The target was a BolA family transcriptional regulator from Pseudomonadota, possibly a single domain of the full protein. Its binding site combined a surface of β-strands, rich in histidine, with helices carrying several basic side chains. The binder was an antibody Fv, with VH and VL each numbered sequentially rather than by an antibody convention.

Target sequence: MSARSDEIHHLLMQAFNPSALQVEDESWKHAGHTGAKESGGGHFVVHITAAKFSGKSRIACHRMVNQTLKDKFGPMIHALSIHTKAL

Starting design: VH: QVQLVESGPEMRKPGESLKISCKTSGYDFTWYDIAWVRQLPGKGLQWMGIIYPDDSETRYHPSVQGHVTMSTDSSLTTAYLQWSSLKASDTGIYYCARAKSLQVERRYLDSWGQGTLVTVSS VL: DIQLTQSPDSLAVSLGERATINCKSSQSLLESEYGKNNLAWYQHKSGQPPKLLFFWASIRESGVSDRFSGSGSGTDFTLTIDNLQAEDVALYYCQHSSIDSINFGQGTKLEIK

A model of the two together, with the target as the first chain:
Amino acid sequence: MSARSDEIHHLLMQAFNPSALQVEDESWKHAGHTGAKESGGGHFVVHITAAKFSGKSRIACHRMVNQTLKDKFGPMIHALSIHTKAL
Amino acid sequence: QVQLVESGPEMRKPGESLKISCKTSGYDFTWYDIAWVRQLPGKGLQWMGIIYPDDSETRYHPSVQGHVTMSTDSSLTTAYLQWSSLKASDTGIYYCARAKSLQVERRYLDSWGQGTLVTVSS
Amino acid sequence: DIQLTQSPDSLAVSLGERATINCKSSQSLLESEYGKNNLAWYQHKSGQPPKLLFFWASIRESGVSDRFSGSGSGTDFTLTIDNLQAEDVALYYCQHSSIDSINFGQGTKLEIK
Repeated sequence: MSARSDEIHHLLMQAFNPSALQVEDESWKHAGHTGAKESGGGHFVVHITAAKFSGKSRIACHRMVNQTLKDKFGPMIHALSIHTKAL
Repeated sequence: QVQLVESGPEMRKPGESLKISCKTSGYDFTWYDIAWVRQLPGKGLQWMGIIYPDDSETRYHPSVQGHVTMSTDSSLTTAYLQWSSLKASDTGIYYCARAKSLQVERRYLDSWGQGTLVTVSS
Repeated sequence: DIQLTQSPDSLAVSLGERATINCKSSQSLLESEYGKNNLAWYQHKSGQPPKLLFFWASIRESGVSDRFSGSGSGTDFTLTIDNLQAEDVALYYCQHSSIDSINFGQGTKLEIK
């Protein structure tokens, strides 16, 4: 668990009070060894179960997660995979 | 280790039924869509449909709508593809794959089964 | 739906050289809200399942050699394989996903010259 994944985890805990939350830092999977350097952001996978997702489409839930993390795209998050469940 | 293990090769005659399986392991089955992708003789990869195990939401490519049925059994972490009446044109290799969701529910297939050869001939 | 057209249908390239495979979409694949292009690349070797190479057009998946690169934007995308090895002989596919469907290009066959 990286310091960046801990920050993301904290933000999602505050926003959703989820019953289950896992944040994986997968930046190592997508690093290149040739060409231009990677951006400053990392690659993360989020698995989150929260009551706030009840009655919403999966695309709506993904947008709620994106909105919570909006200020982290670029400086912290280069790519994000999102998986949501309602209670 | 994420694994998708498909059932073995099948030989059938036109008009017969068939159900093939895709046993998954190494992840929580209900978090991810399962896609079915086929390769017919001399053709490229063709997406057939996608199913979300959590709620059984299913979408089919129009070319197979009404011809095949996708289902899951979460207790067995297994996805199924089923024909009630096979055609000779169904001969091909059938892959199951796990789909990751990007932002705004865009999908890519990060883990694949080994494929099931289905042969349908008189 | 969005159509993906690959070119060439097949190519033969000498060991150690560069292979270039193109994918063109009928509509822009740019998700402008995120600045990302919704395209993936797959390798399909004979006797093996397909393998994901790239998503978001250029993000390399785990276990994919840095000899491979994905590039492009909008409607025109390229998969490049530098220093071609015998193990790279395969079919290559681009792929787009909408909410309702998954669409593959017709495939490109790569052979050793």

All structures and outcomes described here were computed, and none was measured. Each variant was built on, and compared with, the best design so far, termed the template. Binder residues are labelled VH or VL, and unlabelled residues belong to the target.

The first variant, VH Y52S + VL I99S, replaced a CDR-H2 tyrosine that lay against Arg58 and a CDR-L3 isoleucine that rested on Ile59. The modelled interface was essentially unchanged. VH Ser52 hydrogen-bonded to Arg58, VL Ser99 only grazed Ile59, and the VH Ser101 backbone gained a hydrogen bond to Ser81. These polar contacts may have offset the lost packing.

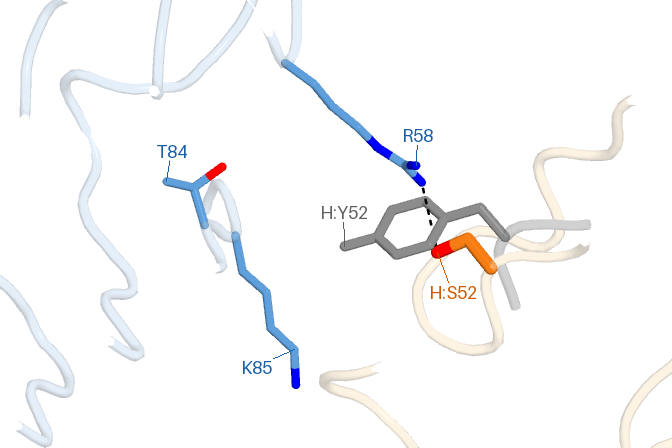
VH Y52S beside Arg58, Thr84 and Lys85, with the old side chain in gray, the new one in orange and target residues in blue. Each close-up shows one of several predicted models, with close polar atoms joined by dashes; the description keeps to bonds found in a majority of the models.

VH Y52F removed only the hydroxyl from the ring adjoining Arg58. It was predicted to be harmless, though no improvement. Phenylalanine kept the same contact, suggesting that the hydroxyl contributed little.

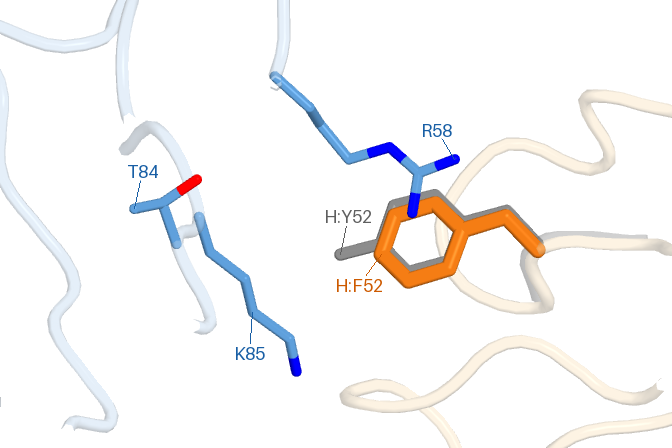
VH Y52F with Arg58, Thr84 and Lys85.

VH D28S + D54L altered a CDR-H1 aspartate with no stable target contact and a CDR-H2 aspartate at the edge of Lys85. The pair was expected to hurt, and the complex could not be placed with confidence. Removing negative charge near a basic surface was a plausible cause, but the sparse original contacts did not establish this.

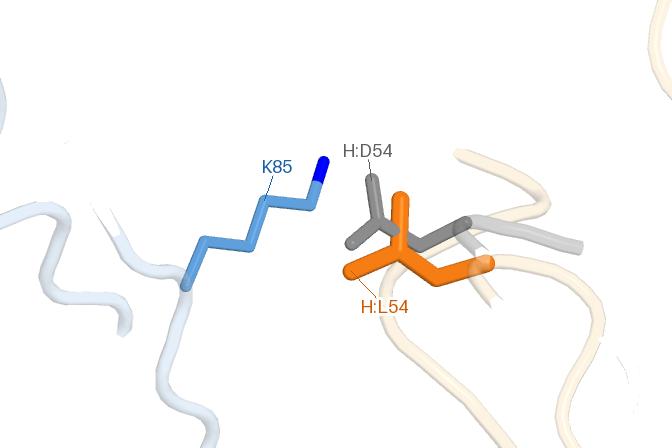
VH D54L near Lys85.

VH W31I + Y32L made neighbouring CDR-H1 aromatics aliphatic. The tryptophan had covered His47, Ile48, His83, Thr84 and Lys85, while the tyrosine had hydrogen-bonded to His47 and lain against His47 and His83. The modelled interface deteriorated sharply, and no reliable pose emerged. Branched side chains probably could not replace flat rings on these strands, although the share of each mutation was unknown.

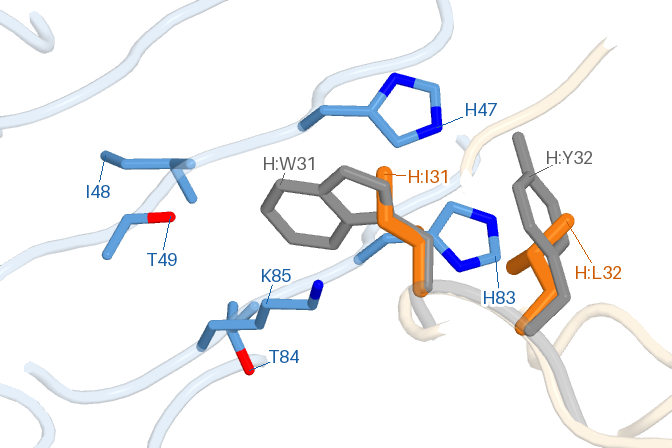
VH W31I + Y32L laid onto the template's pose, with His47, Ile48, His83, Thr84 and Lys85.

VH Y52F + VL I99E returned to the residues contacting Arg58 and Ile59, respectively. This variant was predicted to bind more tightly and became the template. VH Phe52 stayed on Arg58, VL Glu99 made only marginal contact with Ile59, and the bond from VH Ser101 to Ser81 appeared again. Since VH Y52F alone had been neutral, the glutamate probably mattered, alone or in combination. Its charge may have suited the basic helix, but the direct contacts did not explain the gain.

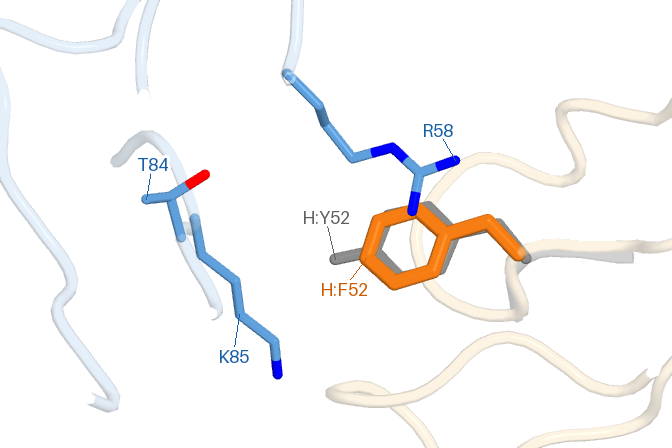
VH Y52F, part of this double variant, with Arg58, Thr84 and Lys85.

In CDR-H3, VH V104I enlarged a valine that leaned on Ile59. Predicted binding stayed about level. Isoleucine preserved the contact and, elsewhere, VH Asp54 formed a salt bridge with Lys85. The added carbon apparently offered little, and the mutation was not retained.

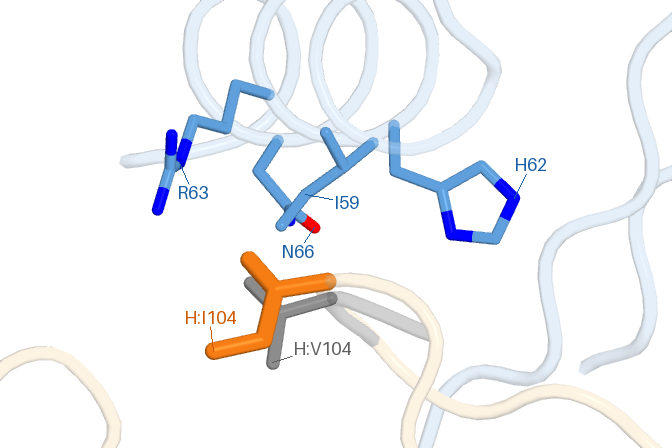
VH V104I with Ile59, His62, Arg63 and Asn66.

VH D33W exchanged a CDR-H1 aspartate, salt-bridged to Arg58, for tryptophan. The modelled interface neither improved nor deteriorated appreciably. The indole lay against Arg58, which lost its salt bridge to VH Glu105 but gained one to VH Asp55, and CDR-H3 traded some contacts for others. Arg58 thus seemed able to change partners at little net cost.

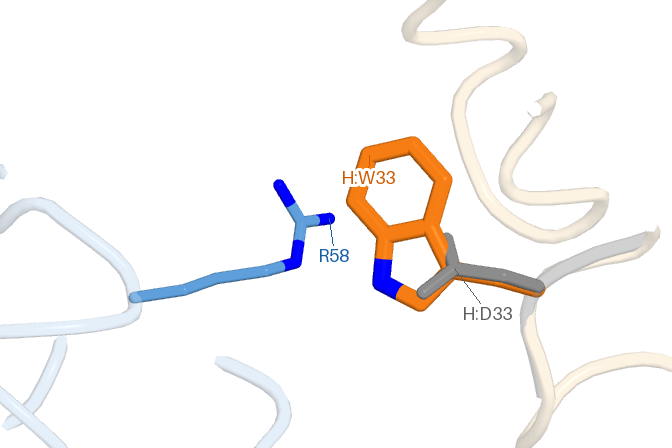
VH D33W beside Arg58.

VH L102F replaced a CDR-H3 leucine that only brushed His62, Leu80 and Ser81. It was expected neither to help nor to hurt. The ring settled against Leu80 and Ser81, but VH Gln103 lost its packing on Leu80, so one contact may simply have displaced another.

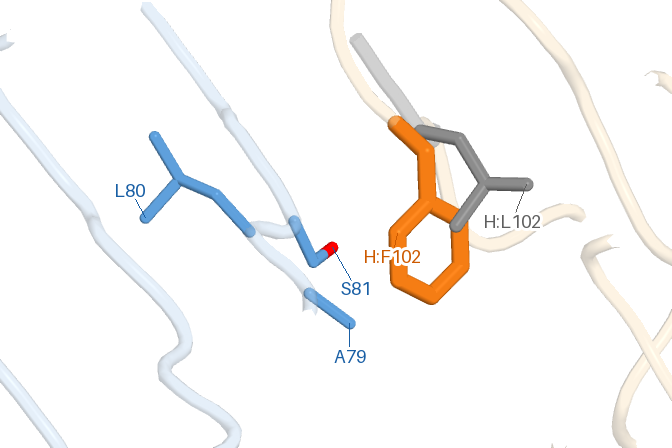
VH L102F with Ala79, Leu80 and Ser81.

VH F52Y + K100A restored the hydroxyl to the ring on Arg58 and truncated a CDR-H3 lysine that was salt-bridged to Glu26. The variant was predicted to bind more weakly. VH Tyr52 still met Arg58, whereas VH Ala100 made no lasting contact. The hydrogen bonds from VH Ser101 to Ser81 and from VL Lys36 to the His78 backbone also disappeared. Tyrosine and phenylalanine had earlier been interchangeable, making loss of the lysine the likelier cause.

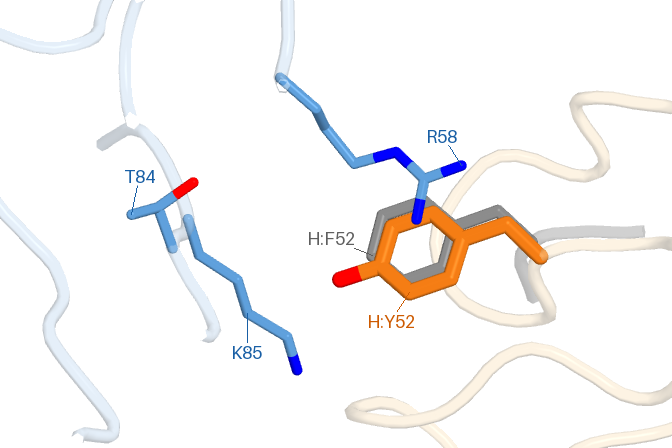
VH F52Y, part of this double variant, with Arg58, Thr84 and Lys85.

VL R60S + S62N changed a CDR-L2 arginine whose backbone bonded to His30 and a serine that touched Lys29. The pair was predicted to be harmless but was not carried forward. Both interactions survived and VL Ser60 reached His33, although some packing was lost, including that of VL Ile59 on His30. The tolerance was consistent with a backbone bond depending little on its side chain.

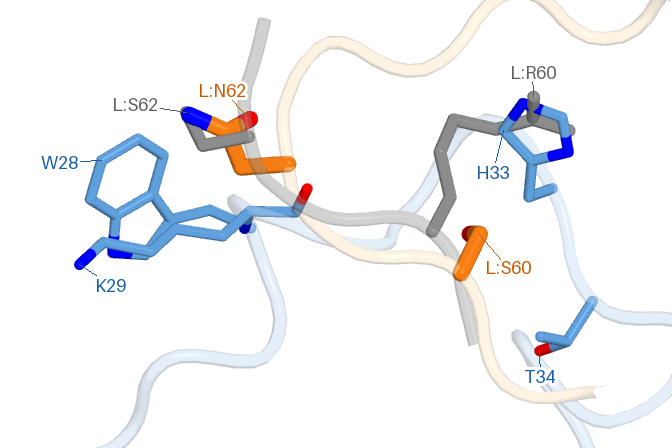
VL R60S + S62N with Trp28, Lys29, His33 and Thr34.

VH W31Q put a flexible amide in place of the indole spanning His47, Ile48 and His83 to Lys85. It was predicted to be very harmful, and the binding pose became uncertain. As a single mutation, it showed how heavily the model relied on this position, probably because glutamine lacked a broad, rigid face.

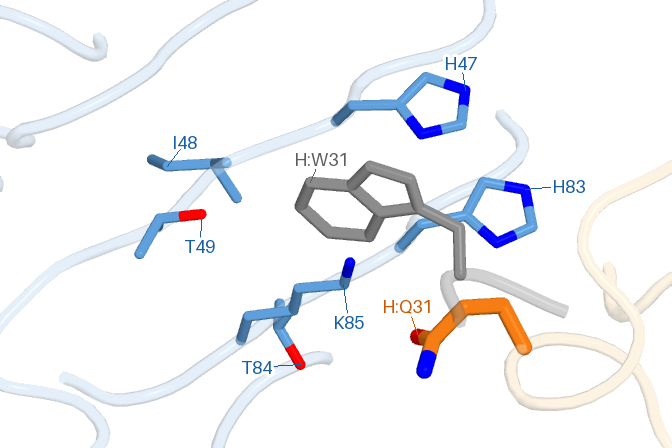
VH W31Q with His47, Ile48, His83, Thr84 and Lys85.

VH E105W replaced a CDR-H3 glutamate that lay along Arg58, Ile59 and His62, with a salt bridge to Arg58 and a hydrogen bond to His62. The modelled interface improved, and this variant became the template. Tryptophan covered the same residues and bonded to His62 through its backbone. VH Gln103 gained a hydrogen bond to the Leu80 backbone and VL Tyr34 reached Phe73, while VH Val104 left Ile59. A large ring probably suited this partly nonpolar helix face, particularly as other acidic residues remained to pair with Arg58.

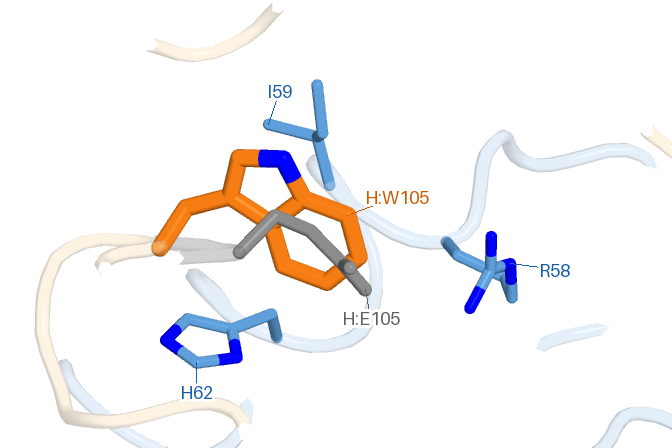
VH E105W with Arg58, Ile59 and His62.

VH Y32F + VL S58E removed the hydroxyl from the tyrosine bonded to His47 and placed a glutamate in CDR-L2, where serine had skimmed Glu38. Much weaker binding was predicted. VH Phe32 remained on His83 without the His47 bond, and VL Glu58 found no stable partner. The missing hydrogen bond, repulsion from Glu38, or both could have been responsible.

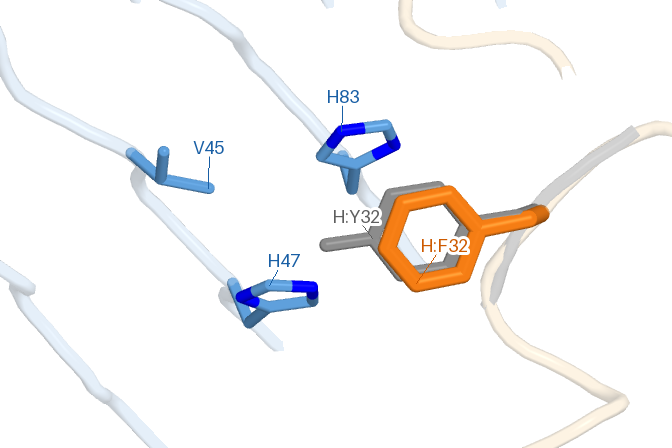
VH Y32F with Val45, His47 and His83.

VH E57V + W105E removed a CDR-H2 salt bridge to Arg58 and reverted the tryptophan covering Arg58, Ile59 and His62. The combination was expected to hurt. VH Val57 had no consistent contact, VH Glu105 touched only Ile59, and CDR-H3 lost hydrogen bonds to His62 and Leu80. The result agreed with the earlier preference for tryptophan, leaving the separate cost of VH E57V unresolved.

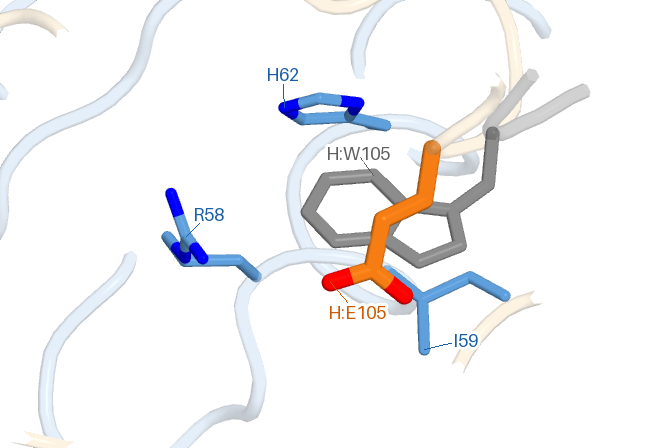
VH W105E with Arg58, Ile59 and His62.

VH W31Y substituted a phenol for the indole on His47, Ile48, His83, Thr84 and Lys85. The mutation was predicted to be helpful and was kept. Tyrosine preserved that footprint, added a hydrogen bond to Thr49 and bonded to His83 through its backbone, while VH Thr30 gained packing on Lys85. It apparently supplied the flat face that isoleucine and glutamine lacked, together with a well-placed hydroxyl.

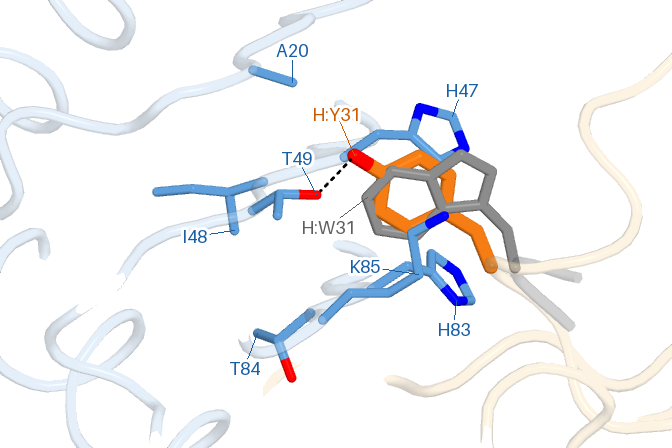
VH W31Y with His47, Ile48, Thr49, His83, Thr84 and Lys85.

The best design overall therefore carried VH W31Y + Y52F + E105W and VL I99E. It was predicted to bind far more tightly than the starting design, with a confidently modelled interface. In this model VL Glu99 formed a salt bridge with Arg63, a possible explanation for the earlier gain.

Final design: VH: QVQLVESGPEMRKPGESLKISCKTSGYDFTYYDIAWVRQLPGKGLQWMGIIFPDDSETRYHPSVQGHVTMSTDSSLTTAYLQWSSLKASDTGIYYCARAKSLQVWRRYLDSWGQGTLVTVSS VL: DIQLTQSPDSLAVSLGERATINCKSSQSLLESEYGKNNLAWYQHKSGQPPKLLFFWASIRESGVSDRFSGSGSGTDFTLTIDNLQAEDVALYYCQHSSEDSINFGQGTKLEIK

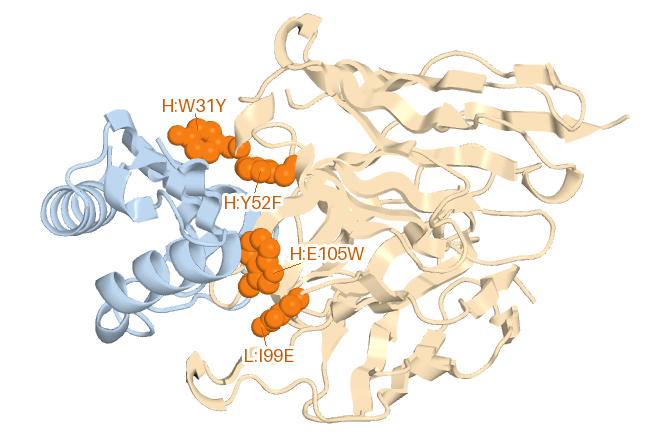
The final complex, with the target in pale blue, the binder in pale orange and side chains differing from the start as orange spheres.

Taken together, the predictions favored an aromatic residue at VH 31, best of all tyrosine, across the strands bearing His47, Thr49 and His83. On the helix they favored tryptophan at VH 105, against Arg58, Ile59 and His62. Less directly, they supported lysine at VH 100 opposite Glu26, glutamate at VL 99 near Arg63, and tyrosine at VH 32 for its bond to His47. Acidic partners around Arg58 appeared useful, though the salt bridges from VH 33 and VH 105 could each give way to tryptophan packing. VH 52, 102 and 104 and VL 60 and 62 tolerated the replacements tried. The clearest change to avoid was loss of the ring at VH 31. Removing the aspartates at VH 28 and 54 or the glutamate at VH 57, and adding an acid near Glu38, also looked unfavorable, but each was seen only alongside another mutation.